# Designing a minibinder against a DinB-like protein

The target is a DinB-like domain-containing protein from Bacteria candidate phyla.

Target sequence: MINEAVRKYILQGTAASPTVLAYLLKNAPKQVYDRRPDPERFTIREVVAHLADWESVWMERLSKVRDEDRPTLPDRDPDQMAKEHGYEHADVGASLRRFQEGRREVLKLLENLEPSEWSRIGHHTTRGTLSIHDLAVIMLGHDNYHLVQVTEWIELP

Starting binder: MSTKEIIQKIIENLMFQFEVAKRRGFDIEVFVKLNLKQVFGMLAPYVNVDAFEEFYKELKDAALEGDPEKVVKLVFDFVRKNPKDSDFDFFDSK

In silico complex, binder last:
């Protein structure tokens, strides 16, 4: 059973992610969206599309753990998704709206869970057994990683 | 990464966002508060739940002062020893 204060701060942090991203994009010249300072990592344009697409992955994972007994969690190849969905050509504004909308649906799911449901588990091929609580924290950390990446890309000379 | 290394990375990222906010003139009350909400969500499993409101206030004040040593000390003073963690993969993404 999840502690109420822990739940509160996870949900608040999770809800903040699209607002942080929107703030960063508003305060960055559009000319920086396609910087690729690291050939192994996404540009800002690609990050925003990736975050938007990954909302479907989070929803699928969370829904399965909510509804099934110890399911195998879906996994996706982010490089393959980037190619298939044309991230390098994505409309950043549209991607941001998709991220905001997808996160609103993820939050509705999490907000409607009973405290005991946060302990329900599934199995990830490489990470092992994960509860809904674990998935939510991993999702938030994934958001933060990419928001810091966007900030880093904005700050390059 | 160990739990200690994960927490240190979270703090480093928070202080980086604060330094950028100062340098670029971002609205500190908006941008910093949003980043703190994220950090609190990531740290929530490690922090004594009875102290969350005090921790929030003290961490915000220390971060706005811009003293990274004070921020680090506050986080480790509030972190409960040895909650079980799942592995975090958010630092290995694209």
């Amino acid at each position: 059973m999840i502690n109420e204060a822990v739940r509160k701060y996870i949900l608040q942090g999770t809800a903040a992610s699209p607002t942080v991203l929107a703030y960063l994009l508003k305060n960055a010249p559009k000319q920086v969206y396609d910087r690729r300072p690291d050939p192994e990592r996404f540009t800002i344009r690609e990050v925003v599309a990736h975050l938007a697409d990954w909302e479907s992955v989070w929803m699928e994972r969370l829904s399965k753990v909510r509804d099934e007994d110890r399911p195998t969690l879906p996994d996706r190849d982010p490089d393959q998704m980037a190619k298939e969905h044309g991230y390098e050509h994505a409309d950043v504004g549209a991607s941001l709206r998709r991220f905001q909308e997808g996160r609103r649906e993820v939050l509705k799911l999490l907000e409607n869970l009973e405290p005991s449901e946060w302990s329900r588990i599934g199995h990830h091929t490489t990470r092992g057994t994960l509860s809904i609580h674990d998935l939510a924290v991993i999702m938030l950390g994934h958001d933060n990683y990419h928001l810091v990446q966007v900030t880093e890309w904005i700050e390059l000379p | 990464m160990s739990t200690k290394e994960i927490i240190q990375k979270i703090i480093e990222n928070l202080m980086f966002q604060f330094e950028v906010a100062k340098r670029r003139g971002f609205d500190i009350e908006v941008f910093v508060k949003l980043n703190l909400k994220q950090v609190f969500g990531m740290l929530a499993p490690y922090v004594n739940v009875d102290a969350f409101e005090e921790f929030y206030k003290e961490l915000k004040d220390a971060a706005l002062e811009g003293d990274p040593e004070k921020v680090v000390k506050l986080v480790f003073d509030f972190v409960r020893k040895n909650p079980k963690d799942s592995d975090f993969d958010f630092f290995d993404s694209k």

All structures and effects described here are model predictions, and none has been checked by experiment.

## 1. Positions 40 and 44

What does F40M+A44S do to the starting binder, our first reference? Predicted binding is much stronger, and this variant becomes the reference.

In the binder's second helix, flexible Met40 replaces a rigid ring against target Tyr9, while Ser44 touches target Val6 as alanine did. The new contacts arise elsewhere: binder Gln38 hydrogen-bonds to the backbone of target Gly13, and binder Glu53 packs against target Ala5 and Tyr9. The helix may sit better, though neither substitution can be credited alone.

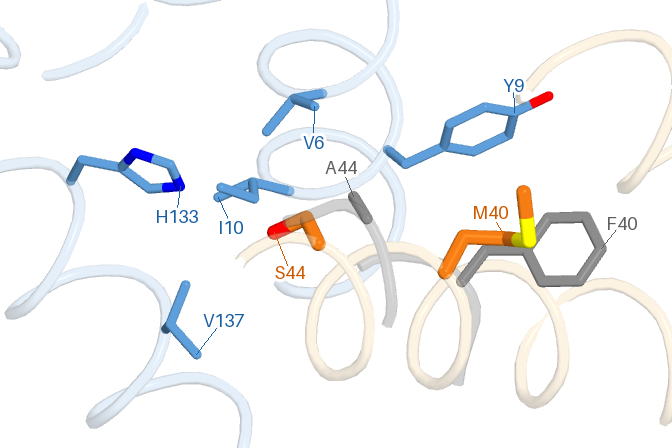
F40M and A44S, with old side chains in gray, new ones in orange, and target Val6, Tyr9, Ile10, His133 and Val137 in blue. Dashes in these pictures mark polar contacts in a single prediction; the description keeps to bonds found in a majority of the models.

## 2. Positions 53 and 56

How does the third helix respond to E53F+Y56I? Predicted binding is far weaker, so the reference stands.

Binder Glu53 forms a salt bridge with target Lys8 and a hydrogen bond with target Tyr9. Phenylalanine can make neither and finds no lasting contact. Ile56 still meets target Tyr9, as the tyrosine did, so the lost polar pairing is the likelier cause.

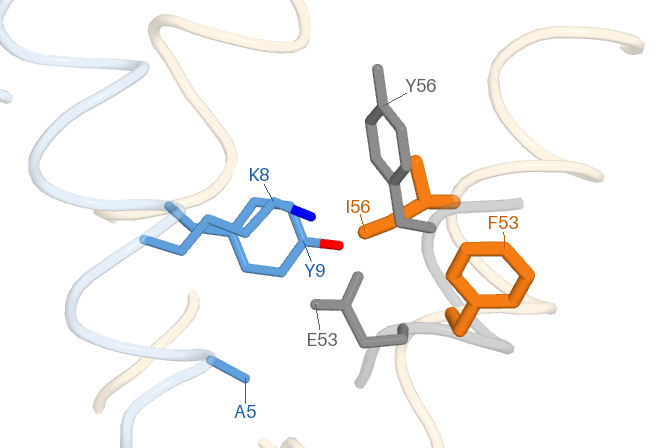
E53F and Y56I with target Ala5, Lys8 and Tyr9.

## 3. Positions 40 and 90

What happens when M40I+F90I introduces two isoleucines? The variant has weaker predicted binding and is set aside.

Binder Ile40 keeps the contact with target Tyr9. In the binder's tail loop, Phe90 covers target Val137, Ile138 and Gly141, whereas Ile90 reaches only Val137. Binder Gln38 also leaves target Leu140. Either substitution could be responsible.

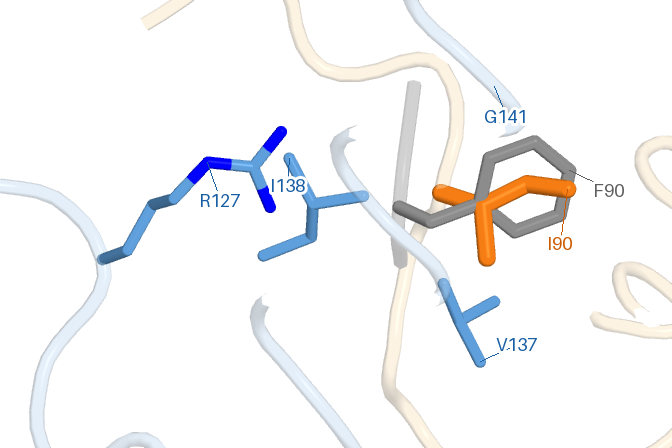
F90I with target Arg127, Val137, Ile138 and Gly141.

## 4. Positions 52 and 90

Where does F52R+F90H take the design? To much weaker predicted binding, and we keep the reference.

Phe52, in the binder's third helix, lies against target Ala5, Val6 and Tyr9, but arginine only grazes Val6. Binder His90 holds none of phenylalanine's contacts around target Val137. Both patches are largely nonpolar and probably offer little to a charged or polar group.

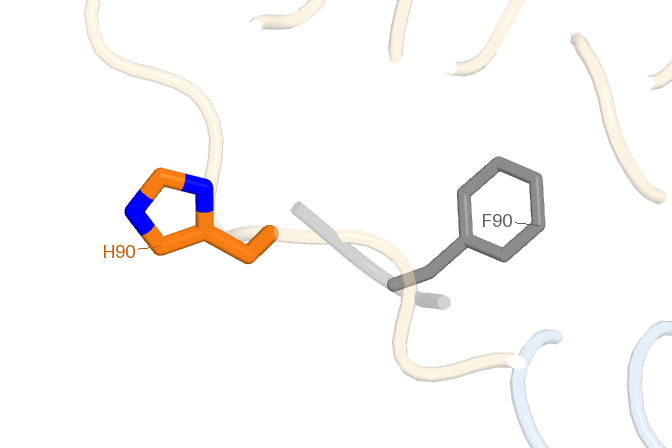
F90H, with the earlier binder overlaid on the new pose and no target residue near enough to draw.

## 5. Positions 26 and 91

What follows from the loop substitutions F26V+F91Q? Predicted binding weakens, and neither is kept.

Binder Phe26 spans target Tyr23, Leu24 and Asn27, while the shorter valine touches only Tyr23. Binder position 91 has no stable contact before or after, which suggests that the loss of reach at 26 matters more.

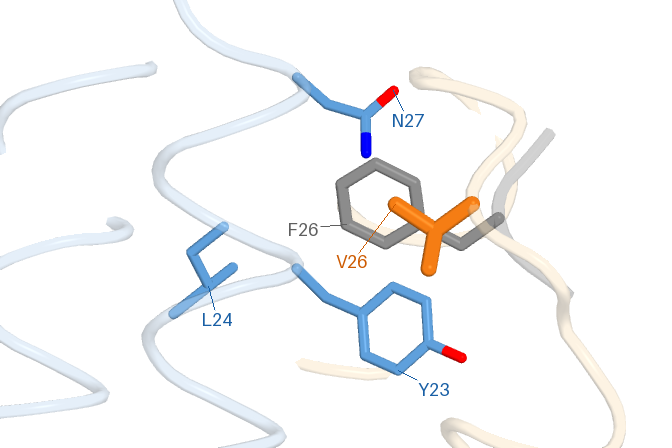
F26V with target Tyr23, Leu24 and Asn27.

## 6. Positions 90 and 94

How does the tail take F90L+K94R? Predicted binding is about the same, and the reference stays.

Binder Leu90 retains target Val137 and Gly141 but gives up Ile138. Binder Arg94 touches target Thr126, where lysine had no regular partner. An aliphatic side chain seems adequate at 90, unless the arginine masks a loss.

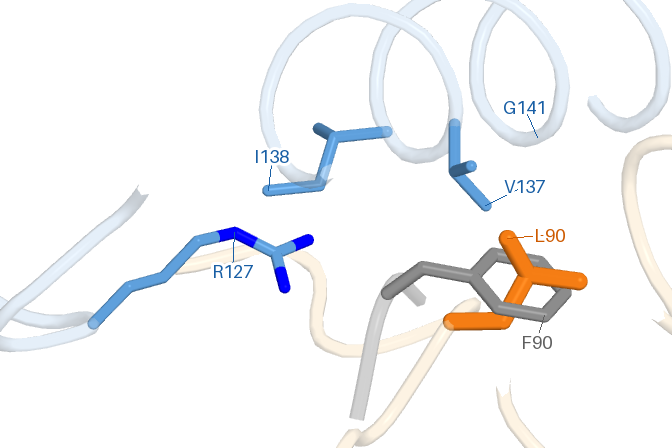
F90L with target Arg127, Val137, Ile138 and Gly141.

## 7. Positions 37 and 49

What comes of K37E+V49Y? Predicted binding is weaker, so both are dropped.

Lys37, in the binder's second helix, hydrogen-bonds to target Gln12. Glutamate stays alongside without that bond, and its negative charge may be less welcome near target Lys8. In the following binder loop, Tyr49 meets target Asn3 and Val6 just as valine did, gaining no partner for its bulk.

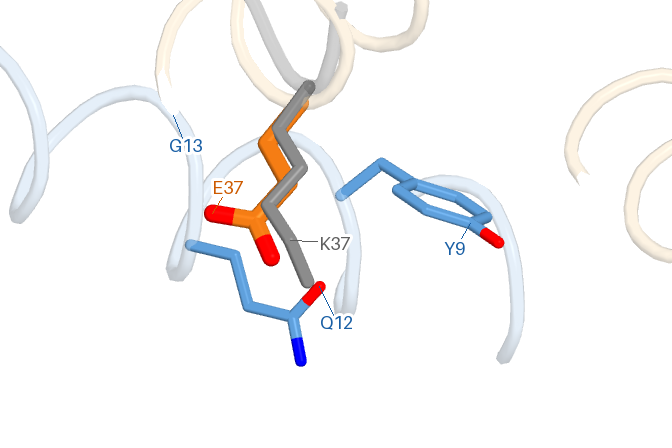
K37E with target Tyr9, Gln12 and Gly13.

## 8. Positions 16 and 92

What if F16Q+D92W removes one aromatic side chain and adds another? Predicted binding hardly moves, and the reference holds.

In the binder's first helix, Phe16 rests on target Val148, Thr151 and Glu152. Glutamine trades that packing for a hydrogen bond to Glu152. In the tail, Asp92 only brushes target Arg127, while Trp92 lies against target Tyr145. Gains and losses may cancel.

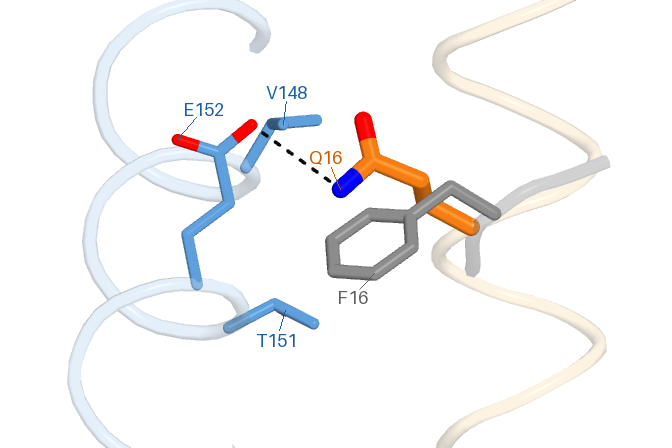
F16Q with target Val148, Thr151 and Glu152.

## 9. Positions 30 and 88

How does V30H+F88I compare? Predicted binding is stronger, and this variant is the new reference.

Val30, in the binder's second helix, has no persistent contact. Histidine offers both a ring and polar nitrogens, and it packs against and hydrogen-bonds to target Tyr23, which binder Leu34 now touches too. In the tail, Ile88 keeps target Val137 but loses phenylalanine's contacts with target Asp134 and Ile138. His30 is the more obvious source of the gain, although it is not tested alone.

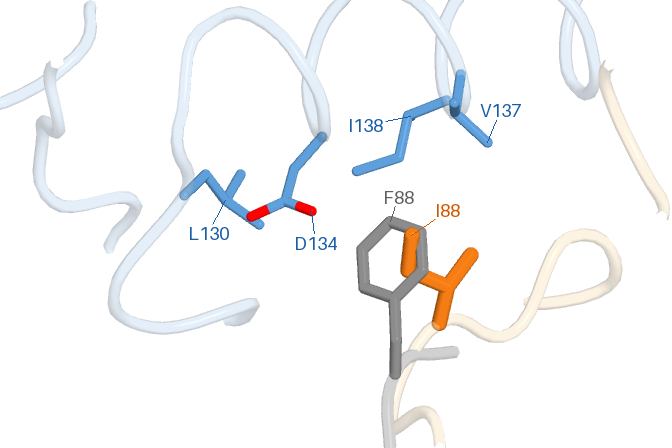
F88I with target Leu130, Asp134, Val137 and Ile138.

## 10. Positions 44 and 56

S44T+Y56F adds a methyl and removes a hydroxyl, so what changes? Predicted binding becomes weaker, and the pair is discarded.

Binder Thr44 contacts target Val6 as serine did, but binder Phe56 only skims target Tyr9, where tyrosine packed. Binder Lys37 also loses its contact with Tyr9 and its hydrogen bond to target Gln12. The arrangement around Tyr9 appears sensitive to small changes.

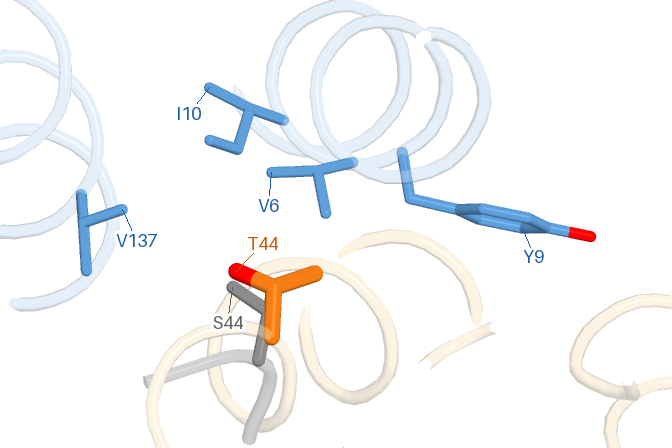
S44T with target Val6, Tyr9, Ile10 and Val137.

## 11. Positions 41 and 90

What is the effect of G41A+F90I? Predicted binding is essentially unchanged, as is the reference.

Gly41, in the binder's second helix, makes only glancing contacts, and alanine's methyl reaches target Tyr9 and Ile10. Binder Ile90 matches phenylalanine on target Val137 and Gly141. However, binder Gln38 leaves target Leu140 and binder Met42 leaves target Gly141, perhaps offsetting the added packing.

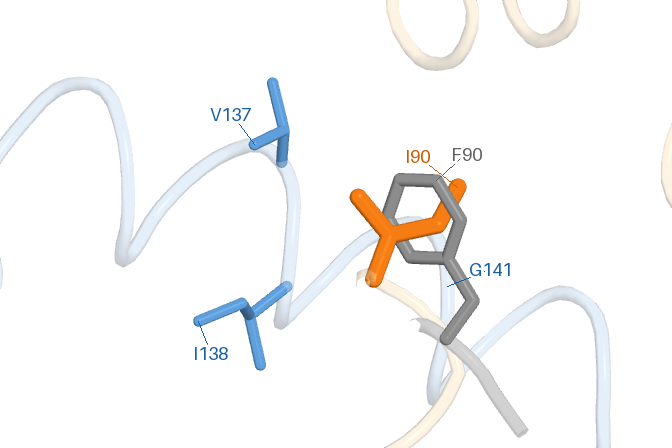
F90I with target Val137, Ile138 and Gly141.

## 12. Positions 20 and 90

And if the pair is V20F+F90I? Predicted binding stays about level, so we keep the reference.

Val20, in the binder's first helix, touches target Thr151 and Glu155. Phenylalanine extends to target Leu24, Asn27 and Ile154 as well, while binder Ile90 retains target Val137 and Gly141. Binder Phe16 loses target Glu155, among other shifts. A broader footprint need not mean stronger predicted binding.

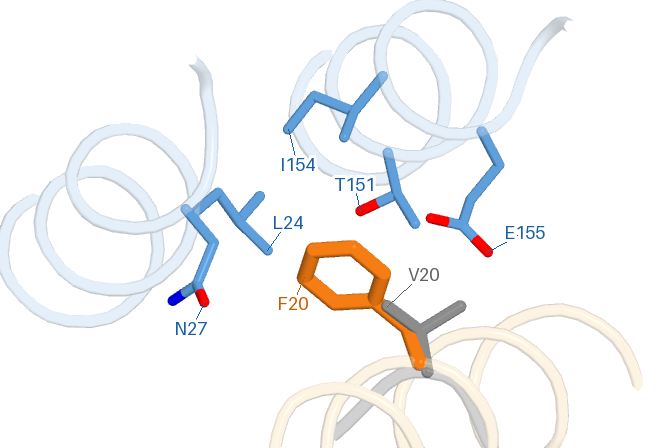
V20F with target Leu24, Asn27, Thr151, Ile154 and Glu155.

## 13. Positions 45 and 93

What do the larger side chains of P45L+S93F bring? There is no clear change in predicted binding, and neither is adopted.

In the binder's second helix, Leu45 adds target His133 and Asp134 to proline's contact with Val137. In the tail, Phe93 settles on target Gly141, His142 and Tyr145, where serine had no steady hold. Binder Phe16 and Met42 lose some packing, but the contacts do not fully explain the flat result.

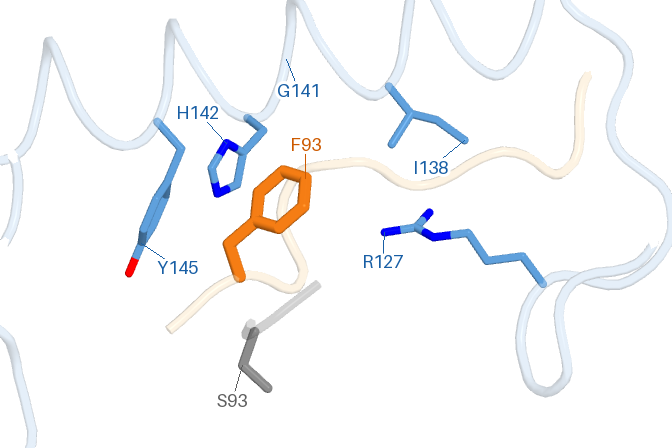
S93F with target Arg127, Ile138, Gly141, His142 and Tyr145.

## 14. Positions 16 and 88

How does F16H+I88F fare? Predicted binding is far weaker, and the reference remains.

Binder His16 keeps target Thr151 and Glu152 but loses Val148 and Glu155. The restored binder Phe88 makes no stable contact, whereas isoleucine touched target Val137. Both ends of the chain thus lose nonpolar packing. Yet Gln16 was tolerated alongside Trp92, and Phe88 served in earlier references, so the combination may be what matters.

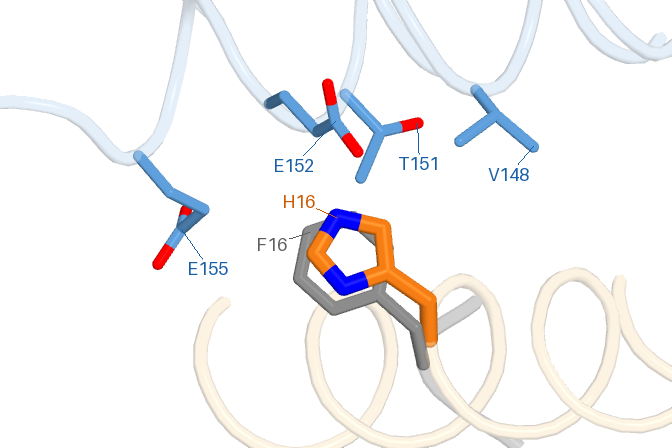
F16H with target Val148, Thr151, Glu152 and Glu155.

## 15. Positions 40 and 90

What does M40I+F90I do now that the binder carries His30 and Ile88? Predicted binding is again weaker, and the variant is not kept.

Binder Ile40 still touches target Tyr9, and binder Ile90 keeps target Val137 and Gly141, but binder Lys37 loses its hydrogen bond to target Gln12. Both variants pairing F90I with other substitutions were neutral, so suspicion falls on M40I. Isoleucine branches close to the backbone and may fit this helical site less well than methionine.

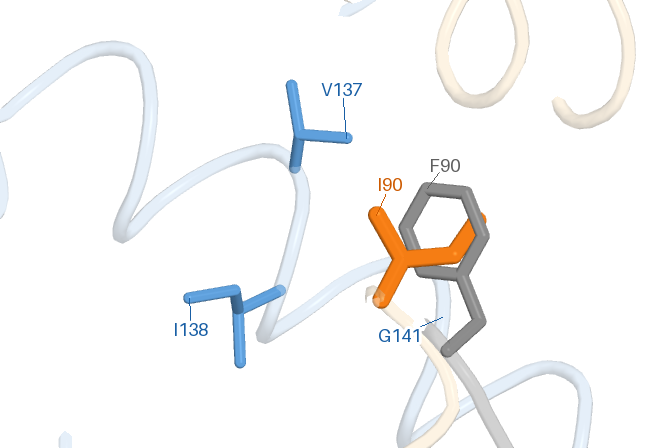
F90I with target Val137, Ile138 and Gly141.

## The resulting design

The best design is variant 9, carrying V30H+F40M+A44S+F88I. Its predicted binding is much stronger than the starting binder's, and its interface is modelled with confidence.

Final binder: MSTKEIIQKIIENLMFQFEVAKRRGFDIEHFVKLNLKQVMGMLSPYVNVDAFEEFYKELKDAALEGDPEKVVKLVFDFVRKNPKDSDIDFFDSK

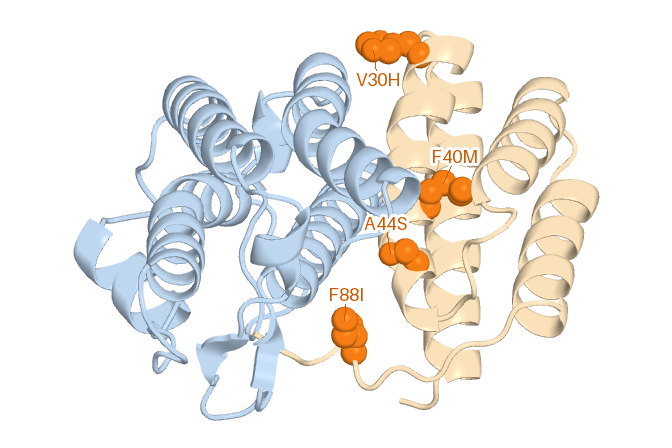
The final complex, with the target in pale blue, the binder in pale orange and the side chains that differ from the start as orange spheres.

## What does this target want?

Around target Tyr9, the predictions favor flexible Met40, small Ser44 and aromatic Phe52 and Tyr56 on the binder, with Glu53 and Lys37 making polar links to target Lys8, Tyr9 and Gln12. Around target Tyr23, they favor a broad ring at binder position 26 and a hydrogen-bonding ring at 30, supported by Phe31 and Leu34.

Binder Gln38 hydrogen-bonds to target Gly13, Ser17 and Asn144, binder Met42 packs near target Leu140, and binder Arg23 and Arg24 pair with target Glu155. These remain throughout, so their importance is untested. Binder Phe16 covers the patch around target Val148. Near target Val137, the predictions favor nonpolar binder residues: isoleucine at 88, and phenylalanine, leucine or isoleucine at 90.

They argue against removing the binder's polar links at 37 and 53, shrinking 26, branching 40 or 44, and placing arginine at 52 or histidine at 16 or 90. Added bulk at 20, 41, 45, 92 or 93 brings no clear predicted gain. Since every variant changes two residues, each single-position preference remains an inference.